Fitting an antibody to a helical patch on a bacterial glycosyltransferase

This site on a bacterial glycosyltransferase poses a mixed chemical problem. Its largely helical surface places leucines, prolines and alanines beside charged side chains and exposed backbone. An antibody has to cover the greasy parts while satisfying any polar groups it takes away from water.

The target: MKSLPLLIFAKAPVPATVKTRLIPALGADGACTLYRRLLRHTLQQTAHWTGPRVLYCAPDSSHPEFRALASEFDLQLCNQHGDDLGMRMFNALSDHPEGALLIGTDCPDLDCSHLQQAAEALARHHSVFLPSEDGGYVLVGQQSAHPAPFADMRWSQPDVMSQSRQRLHAAGLNCWLGPTLWDLDEPEDLSRLQLDDQGES

The starting antibody Fv: VH: QVQLQQPGAELVKPGASVKLSCKASGYTSKASLFHWVKQRPGRGLEWIGRILESLGIEAYNEKFKSKATLTVDKPSSTAYMALSSLTSADSAVYYCARFTYFKGRYSAYWGQGTTLTVSS VL: QAVVTQESALTTSPGETVTLTCRSSTGAIREDHLLNWVQEKPDHLFTGLIGGTTNRIPGVPARFSGSLIGDKAALTITGGQTEDEAIYFCALSLGNDWVFGGGTKLTVL

Predicted complex (target, then binder):
Amino acid sequence: MKSLPLLIFAKAPVPATVKTRLIPALGADGACTLYRRLLRHTLQQTAHWTGPRVLYCAPDSSHPEFRALASEFDLQLCNQHGDDLGMRMFNALSDHPEGALLIGTDCPDLDCSHLQQAAEALARHHSVFLPSEDGGYVLVGQQSAHPAPFADMRWSQPDVMSQSRQRLHAAGLNCWLGPTLWDLDEPEDLSRLQLDDQGES
Amino acid sequence: QVQLQQPGAELVKPGASVKLSCKASGYTSKASLFHWVKQRPGRGLEWIGRILESLGIEAYNEKFKSKATLTVDKPSSTAYMALSSLTSADSAVYYCARFTYFKGRYSAYWGQGTTLTVSS
Amino acid sequence: QAVVTQESALTTSPGETVTLTCRSSTGAIREDHLLNWVQEKPDHLFTGLIGGTTNRIPGVPARFSGSLIGDKAALTITGGQTEDEAIYFCALSLGNDWVFGGGTKLTVL
Repeated sequence: MKSLPLLIFAKAPVPATVKTRLIPALGADGACTLYRRLLRHTLQQTAHWTGPRVLYCAPDSSHPEFRALASEFDLQLCNQHGDDLGMRMFNALSDHPEGALLIGTDCPDLDCSHLQQAAEALARHHSVFLPSEDGGYVLVGQQSAHPAPFADMRWSQPDVMSQSRQRLHAAGLNCWLGPTLWDLDEPEDLSRLQLDDQGES
Repeated sequence: QVQLQQPGAELVKPGASVKLSCKASGYTSKASLFHWVKQRPGRGLEWIGRILESLGIEAYNEKFKSKATLTVDKPSSTAYMALSSLTSADSAVYYCARFTYFKGRYSAYWGQGTTLTVSS
Repeated sequence: QAVVTQESALTTSPGETVTLTCRSSTGAIREDHLLNWVQEKPDHLFTGLIGGTTNRIPGVPARFSGSLIGDKAALTITGGQTEDEAIYFCALSLGNDWVFGGGTKLTVL
């Protein structure tokens, strides 16, 4: 329990490469500013996690903001590896044979209470998930990395969560689904967003 | 229906600053962007910038980056544009427009503009 | 520097159909572009007509429609009325900026 890692997937905050569906509304610079706020918010909301936190960076960890965040939030930095999101998640989980939880930076409501629920469930289930409203998930955790929910998955589809569960069951592995949360992805999602403004005033 | 209230006119002296207001009413969504547009007589419309109401995220046309500062007061749903170091070239009608997004569509509603006169 | 181009003036008659066009110097206008057609009437009365390339804003008369024709966006007024005499602007989201066309003065005789 004390050593259960939290893996946090993040992209380098480069204008025009992050939150691109928001660019028509916010511009490339505005979408990037929002992405930076979401990244910082995720690190703040998980700051009391008792296990190590590892920021898994794409395309790599060289961007200066990653080093600044690692210093501020006491994070390890790693590069993401793999040809698609599924392989990148599988490879990151494989780095942690003791088990791990994995999240992105797109879920504003995710906090340590969700992480605690997922960690408790991981003691009794091979895989744990917090589903997203769009049919995917915002958190995955595994006792040990298994490729079933990740290999050959069509990402950004409304059946990602249900397929992941079915594939795990077919492999003889149980899973737990926690509360459903939401990701910020489209301009209309901005109406649901309530972030702490203090870091950016 | 969304209504945007702007003062009809402002008279200021060169070298001063002014803060123009745009108050939205009759609307409940927080995913709104306030846009500001300049219109001079006999000329087209120039986009100045925008600000996201909920988070204060702003963007500017490069021409106005040193001239204009956009802010928003979320409780009153009021956007502000401060214009600094005013000259006669800043005399114009300034419009606000409010863009909202819903289910992949957007609507744009316009204020009636504030006529700014910079006169010594 | 991106330029949005519109006809400077068009003339129509009551009951006739007229089409205004909007072209971007950056390339073809697509369905996923944020574009706004705006009507300016006397006394600085600005009314948004079309959001995106085709979506009529609520409350706008059905005679106004937006479309794509080749590389251009188009505003069509079907069965034009004397009250449609106005200046019509096209505004397009291009990168970080919104860019306005020069406006089309529509005269209804």

All structures and binding effects here come from computation, and none has been measured. Numbering runs sequentially along each chain. Antibody residues are marked VH or VL, and each trial is compared with the template, the best design so far.

What does VH S54P do together with VH F102L, written S54->P/F102->L?

Result: Predicted affinity is lower. VH S54 in CDR-H2 only grazes target L190, and VH F102 in CDR-H3 grazes target E188. The variant has no reliable pose. Proline could strain its loop, but this pair alone cannot assign blame.

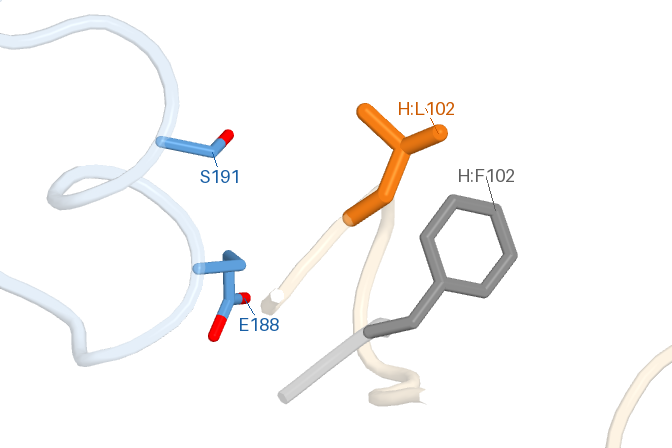
VH F102->L near target E188 and S191, with the old side chain gray, the new one orange and target residues blue. Here and below, any dashes link polar atoms that lie close in one sampled model; the discussion ignores those that don't recur across predictions.

How does VH L55->W fare?

Result: Predicted affinity falls sharply. This CDR-H2 leucine packs against target L193 while its backbone hydrogen-bonds to target R37. With tryptophan, no convincing pose emerges, perhaps because the large ring cannot fit without displacing that backbone.

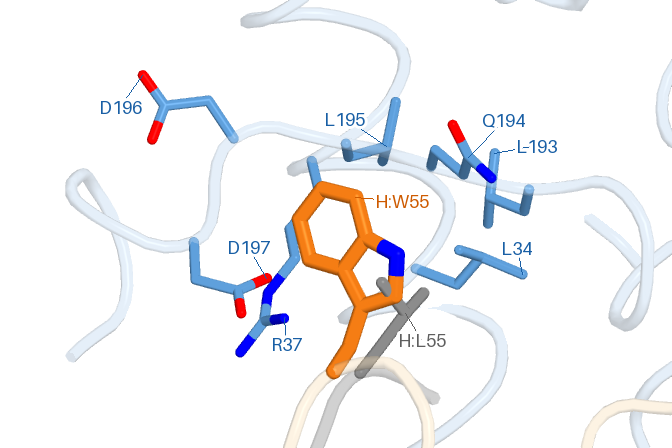
VH L55->W, overlaid on the earlier pose, among target L34, R37, L193 and L195.

What about VH F102->L alone?

Result: Predicted affinity is essentially unchanged. Leucine brushes target E188 just as phenylalanine does, although a salt bridge from framework VH K74 to target D197 disappears. This points to VH S54->P as the likelier culprit in the first trial.

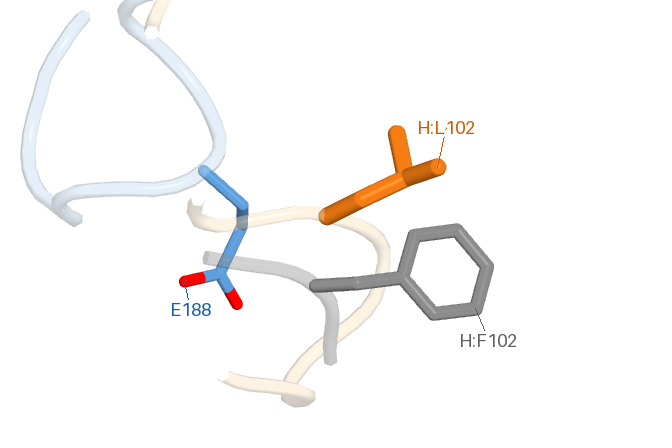
VH F102->L beside target E188.

What comes of VH Y101->F/VL G95->L?

Result: Predicted affinity is higher, and this becomes the template. Without its hydroxyl, the CDR-H3 ring still packs on target A25 and P187 and adds E188. In CDR-L3, glycine only skims target I23, G27 and A28, whereas leucine packs on A28 and makes a backbone-to-backbone hydrogen bond with it.

Closer nonpolar packing may outweigh the loss of the VH K74 salt bridge and of one hydrogen bond from VL N96 to target D29. Either mutation could be responsible.

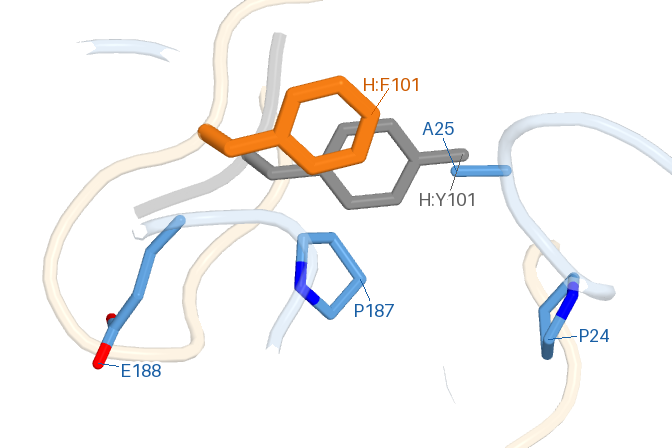
VH Y101->F with target P24, A25, P187 and E188.

How does CDR-H3 respond to VH G104->Y/Y106->F?

Result: Predicted affinity holds about level, so the template stays. VH Y104 keeps the glycine's backbone hydrogen bond to target E188 and adds packing against it. VH 106 has no lasting contact in either form. The extra contact with an exposed glutamate apparently buys little.

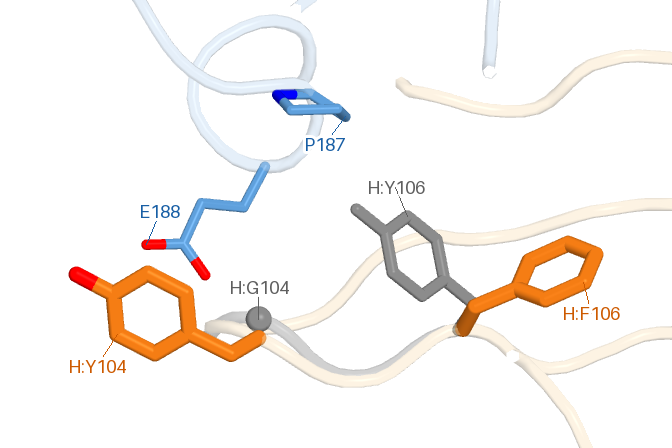
VH G104->Y/Y106->F near target P187 and E188.

What is the effect of VH L33->P/F102->W?

Result: The pair has lower predicted affinity. VH L33 in CDR-H1 packs on target A25, which proline scarcely reaches. The tryptophan goes beyond phenylalanine's light touch on target E188 to pack on A25 and P187, but the pose shifts. Packing is lost between VH R50 and target L26, VH F101 and target E188, and VL L34 and target A25. The new contacts seem a poor trade.

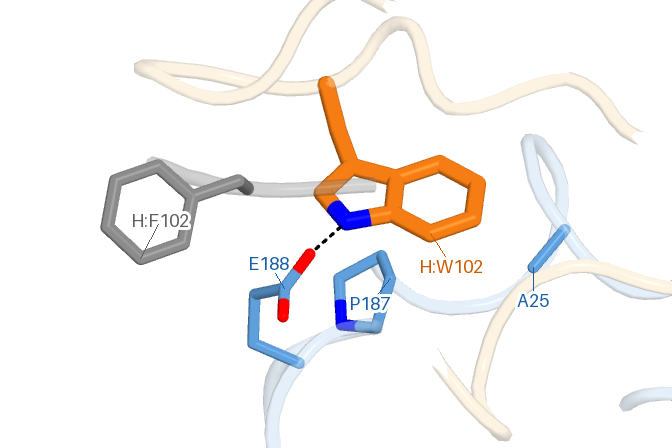
VH F102->W with target A25, P187 and E188, the old binder overlaid on the new pose.

Where does VH L52->Y/G104->P lead?

Result: To much lower predicted affinity, with no dependable pose. In the template, VH L52 in CDR-H2 lies against target L26 and L190, and tyrosine may crowd them. VH 104 has already accepted a large side chain, but proline lacks a backbone NH and could disrupt the hydrogen bond to target E188.

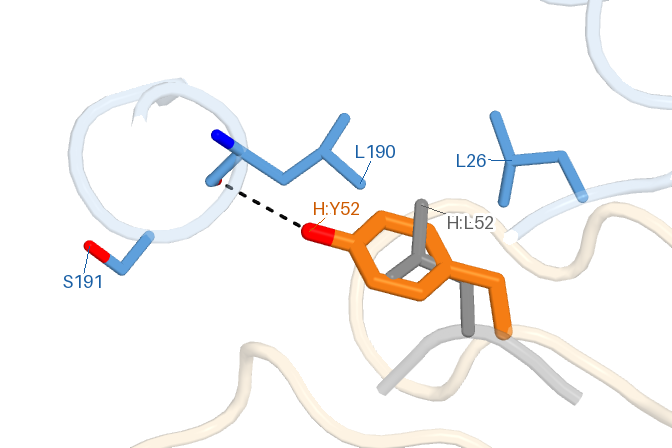
VH L52->Y with target L26, L190 and S191.

What happens with VH A31->G/VL L35->A?

Result: Predicted affinity rises, and both mutations enter the template. In CDR-H1, alanine's packing on target L190 and S191 fades to a light touch. VL 35 in CDR-L1 has no steady target contact before or after. VH I57 also loses its packing on target G30, and VL L34 on target A25. The contacts do not explain this gain.

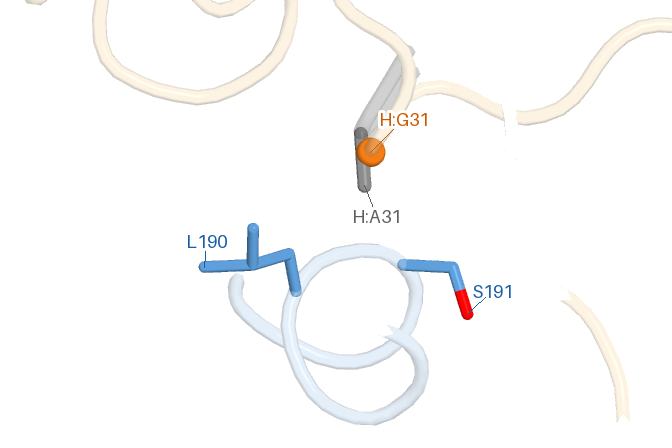
VH A31->G beside target L190 and S191.

What does VH I57->T change?

Result: Predicted affinity drops steeply. This CDR-H2 isoleucine rests on target T33 and L34. Threonine packs on target R37 instead, and VH L52 loses target L26. Both side chains are branched, but threonine is smaller and polar, so this helix face probably needs a larger hydrocarbon partner.

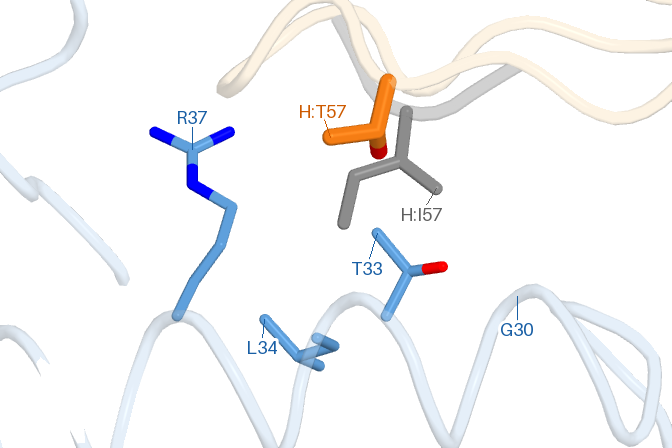
VH I57->T with target G30, T33, L34 and R37.

How do VH R50->K/L52->V perform?

Result: Predicted affinity is far lower, and no pose is trustworthy. VH R50 in CDR-H2 packs on target L26 and hydrogen-bonds to the backbone of A25 and L26. Lysine keeps the charge but lacks arginine's flat, branched tip, while valine shortens the neighboring leucine's reach toward target L26 and L190. Both may loosen the same patch.

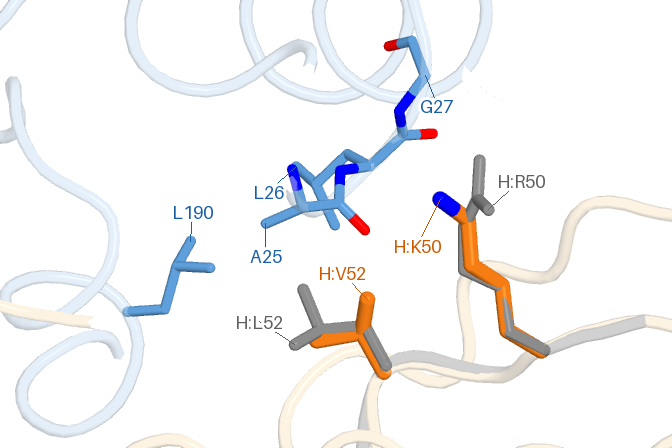
VH R50->K/L52->V, overlaid on the earlier pose, with target A25, L26 and L190.

What follows from VL N96->H?

Result: Lower predicted affinity. This CDR-L3 asparagine hydrogen-bonds to the backbone of target A28 and D29 and packs on D29, while histidine hardly meets either. VH I57 regains target G30 and VL L95 picks up target I23, without making up the loss. The compact amide likely suits this exposed backbone better than a ring.

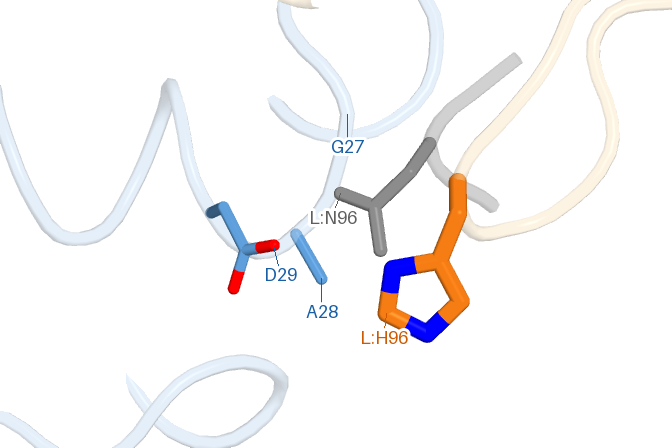
VL N96->H with target G27, A28 and D29.

What about VH R50->V/VL N96->V?

Result: A large fall in predicted affinity, with no credible pose. Valine's side chain cannot replace the hydrogen bonds from VH 50 to target A25 and L26, or from VL 96 to target A28 and D29. It is probably also too short to cover L26.

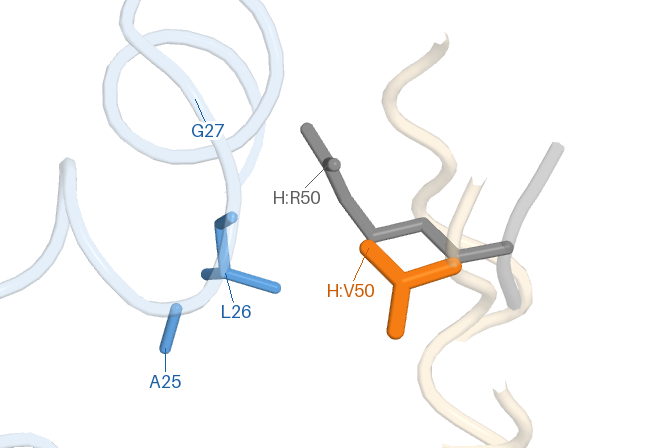
VH R50->V with target A25, L26 and G27.

How does VH R50->F/L52->A compare?

Result: Predicted affinity is about the same, and the template stands. Phenylalanine packs on target L26 without arginine's hydrogen bonds, while alanine gives up target L26 and L190. VH L33 gains L26, though VH L55 loses target L195 and VH I57 loses target T33. So charge at VH 50 is dispensable here, and a broad, flat group may matter more.

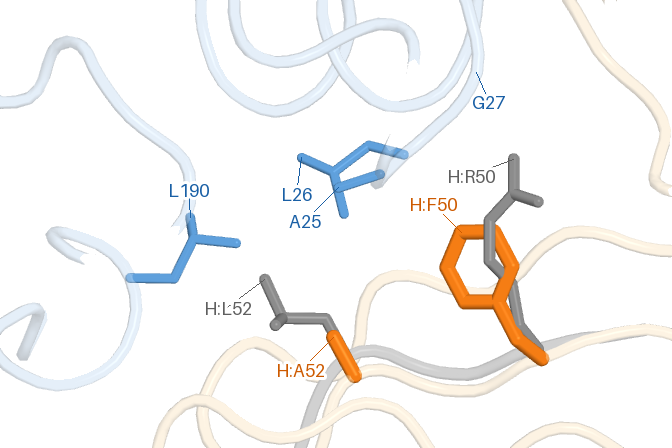
VH R50->F/L52->A with target A25, L26 and L190.

What does VH R50->Y do?

Result: Predicted affinity is higher, giving a new template. Tyrosine packs on target L26 and hydrogen-bonds to its backbone, although arginine's bond to target A25 is gone. VH L33 joins in against L26, while VH L52 stops packing on target L26 and L190. Tyrosine plausibly combines phenylalanine's flat face with part of arginine's polar role, with no charge to bury.

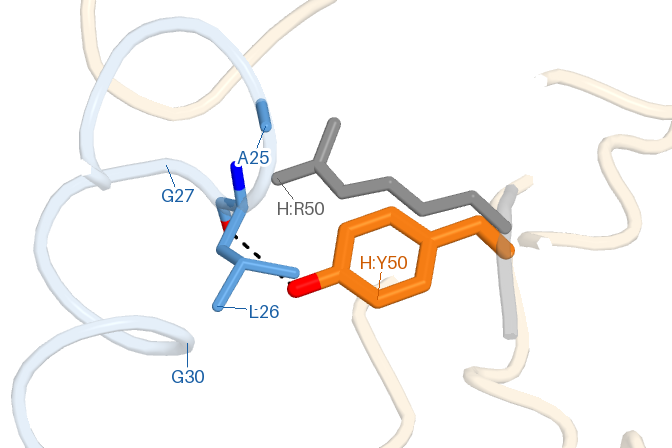
VH R50->Y with target A25, L26, G27 and G30.

How does VL L34->I fare?

Result: Predicted affinity goes down. Both isomers at this CDR-L1 position pack on target P24, but with isoleucine, VL D32 loses its own contact with that proline. Branching closer to the backbone may nudge the loop.

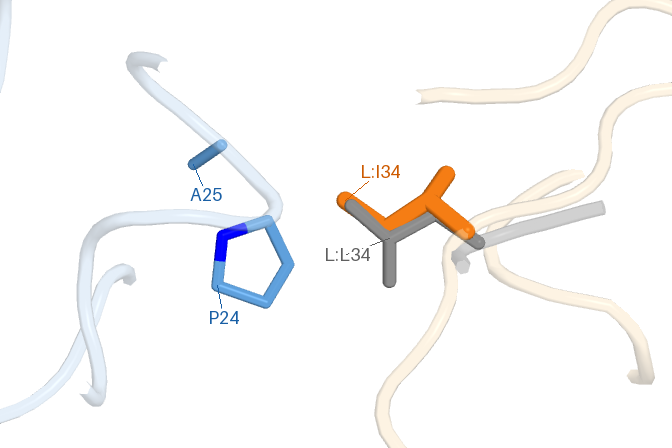
VL L34->I beside target P24 and A25.

The best design overall carries VH A31->G/R50->Y/Y101->F and VL L35->A/G95->L. Its interface is modelled with confidence, and its predicted affinity is far higher than at the start.

The final sequence: VH: QVQLQQPGAELVKPGASVKLSCKASGYTSKGSLFHWVKQRPGRGLEWIGYILESLGIEAYNEKFKSKATLTVDKPSSTAYMALSSLTSADSAVYYCARFTFFKGRYSAYWGQGTTLTVSS VL: QAVVTQESALTTSPGETVTLTCRSSTGAIREDHLANWVQEKPDHLFTGLIGGTTNRIPGVPARFSGSLIGDKAALTITGGQTEDEAIYFCALSLLNDWVFGGGTKLTVL

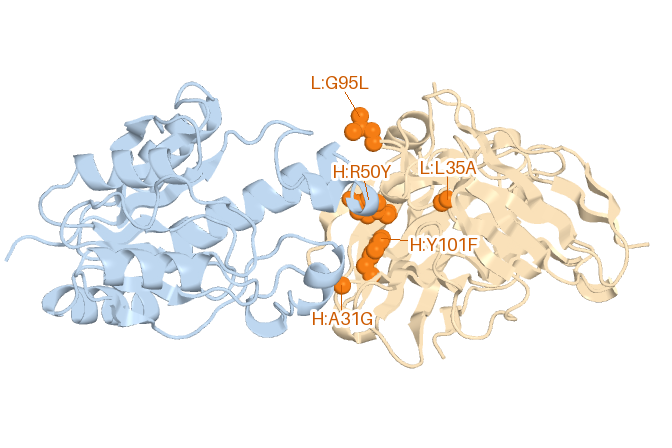
The final complex, with the target pale blue, the antibody pale orange and side chains that differ from the start as orange spheres.

The predictions favor a binder that covers the target's nonpolar side chains while hydrogen-bonding to the backbone beside them. At target L26, that means a flat group at VH 50, with tyrosine the best tried, supported by VH L33. Leucine at VH 55 suits target L193 and L195, and isoleucine at VH 57 suits target T33 and L34. VH F101 covers target A25 and P187. On the light chain, VL D32, L34 and S93 meet target P24, VL L95 sits on target A28, and the small amide of VL N96 engages the backbone of target A28 and D29.

VH 102 accepts leucine and VH 104 accepts tyrosine, with no evident benefit. The predictions argue against tryptophan at VH 55, threonine at VH 57, isoleucine at VL 34 and replacing the amide at VL 96. They also suggest caution with loop prolines and with lysine or valine at VH 50, although those were tried only alongside other mutations.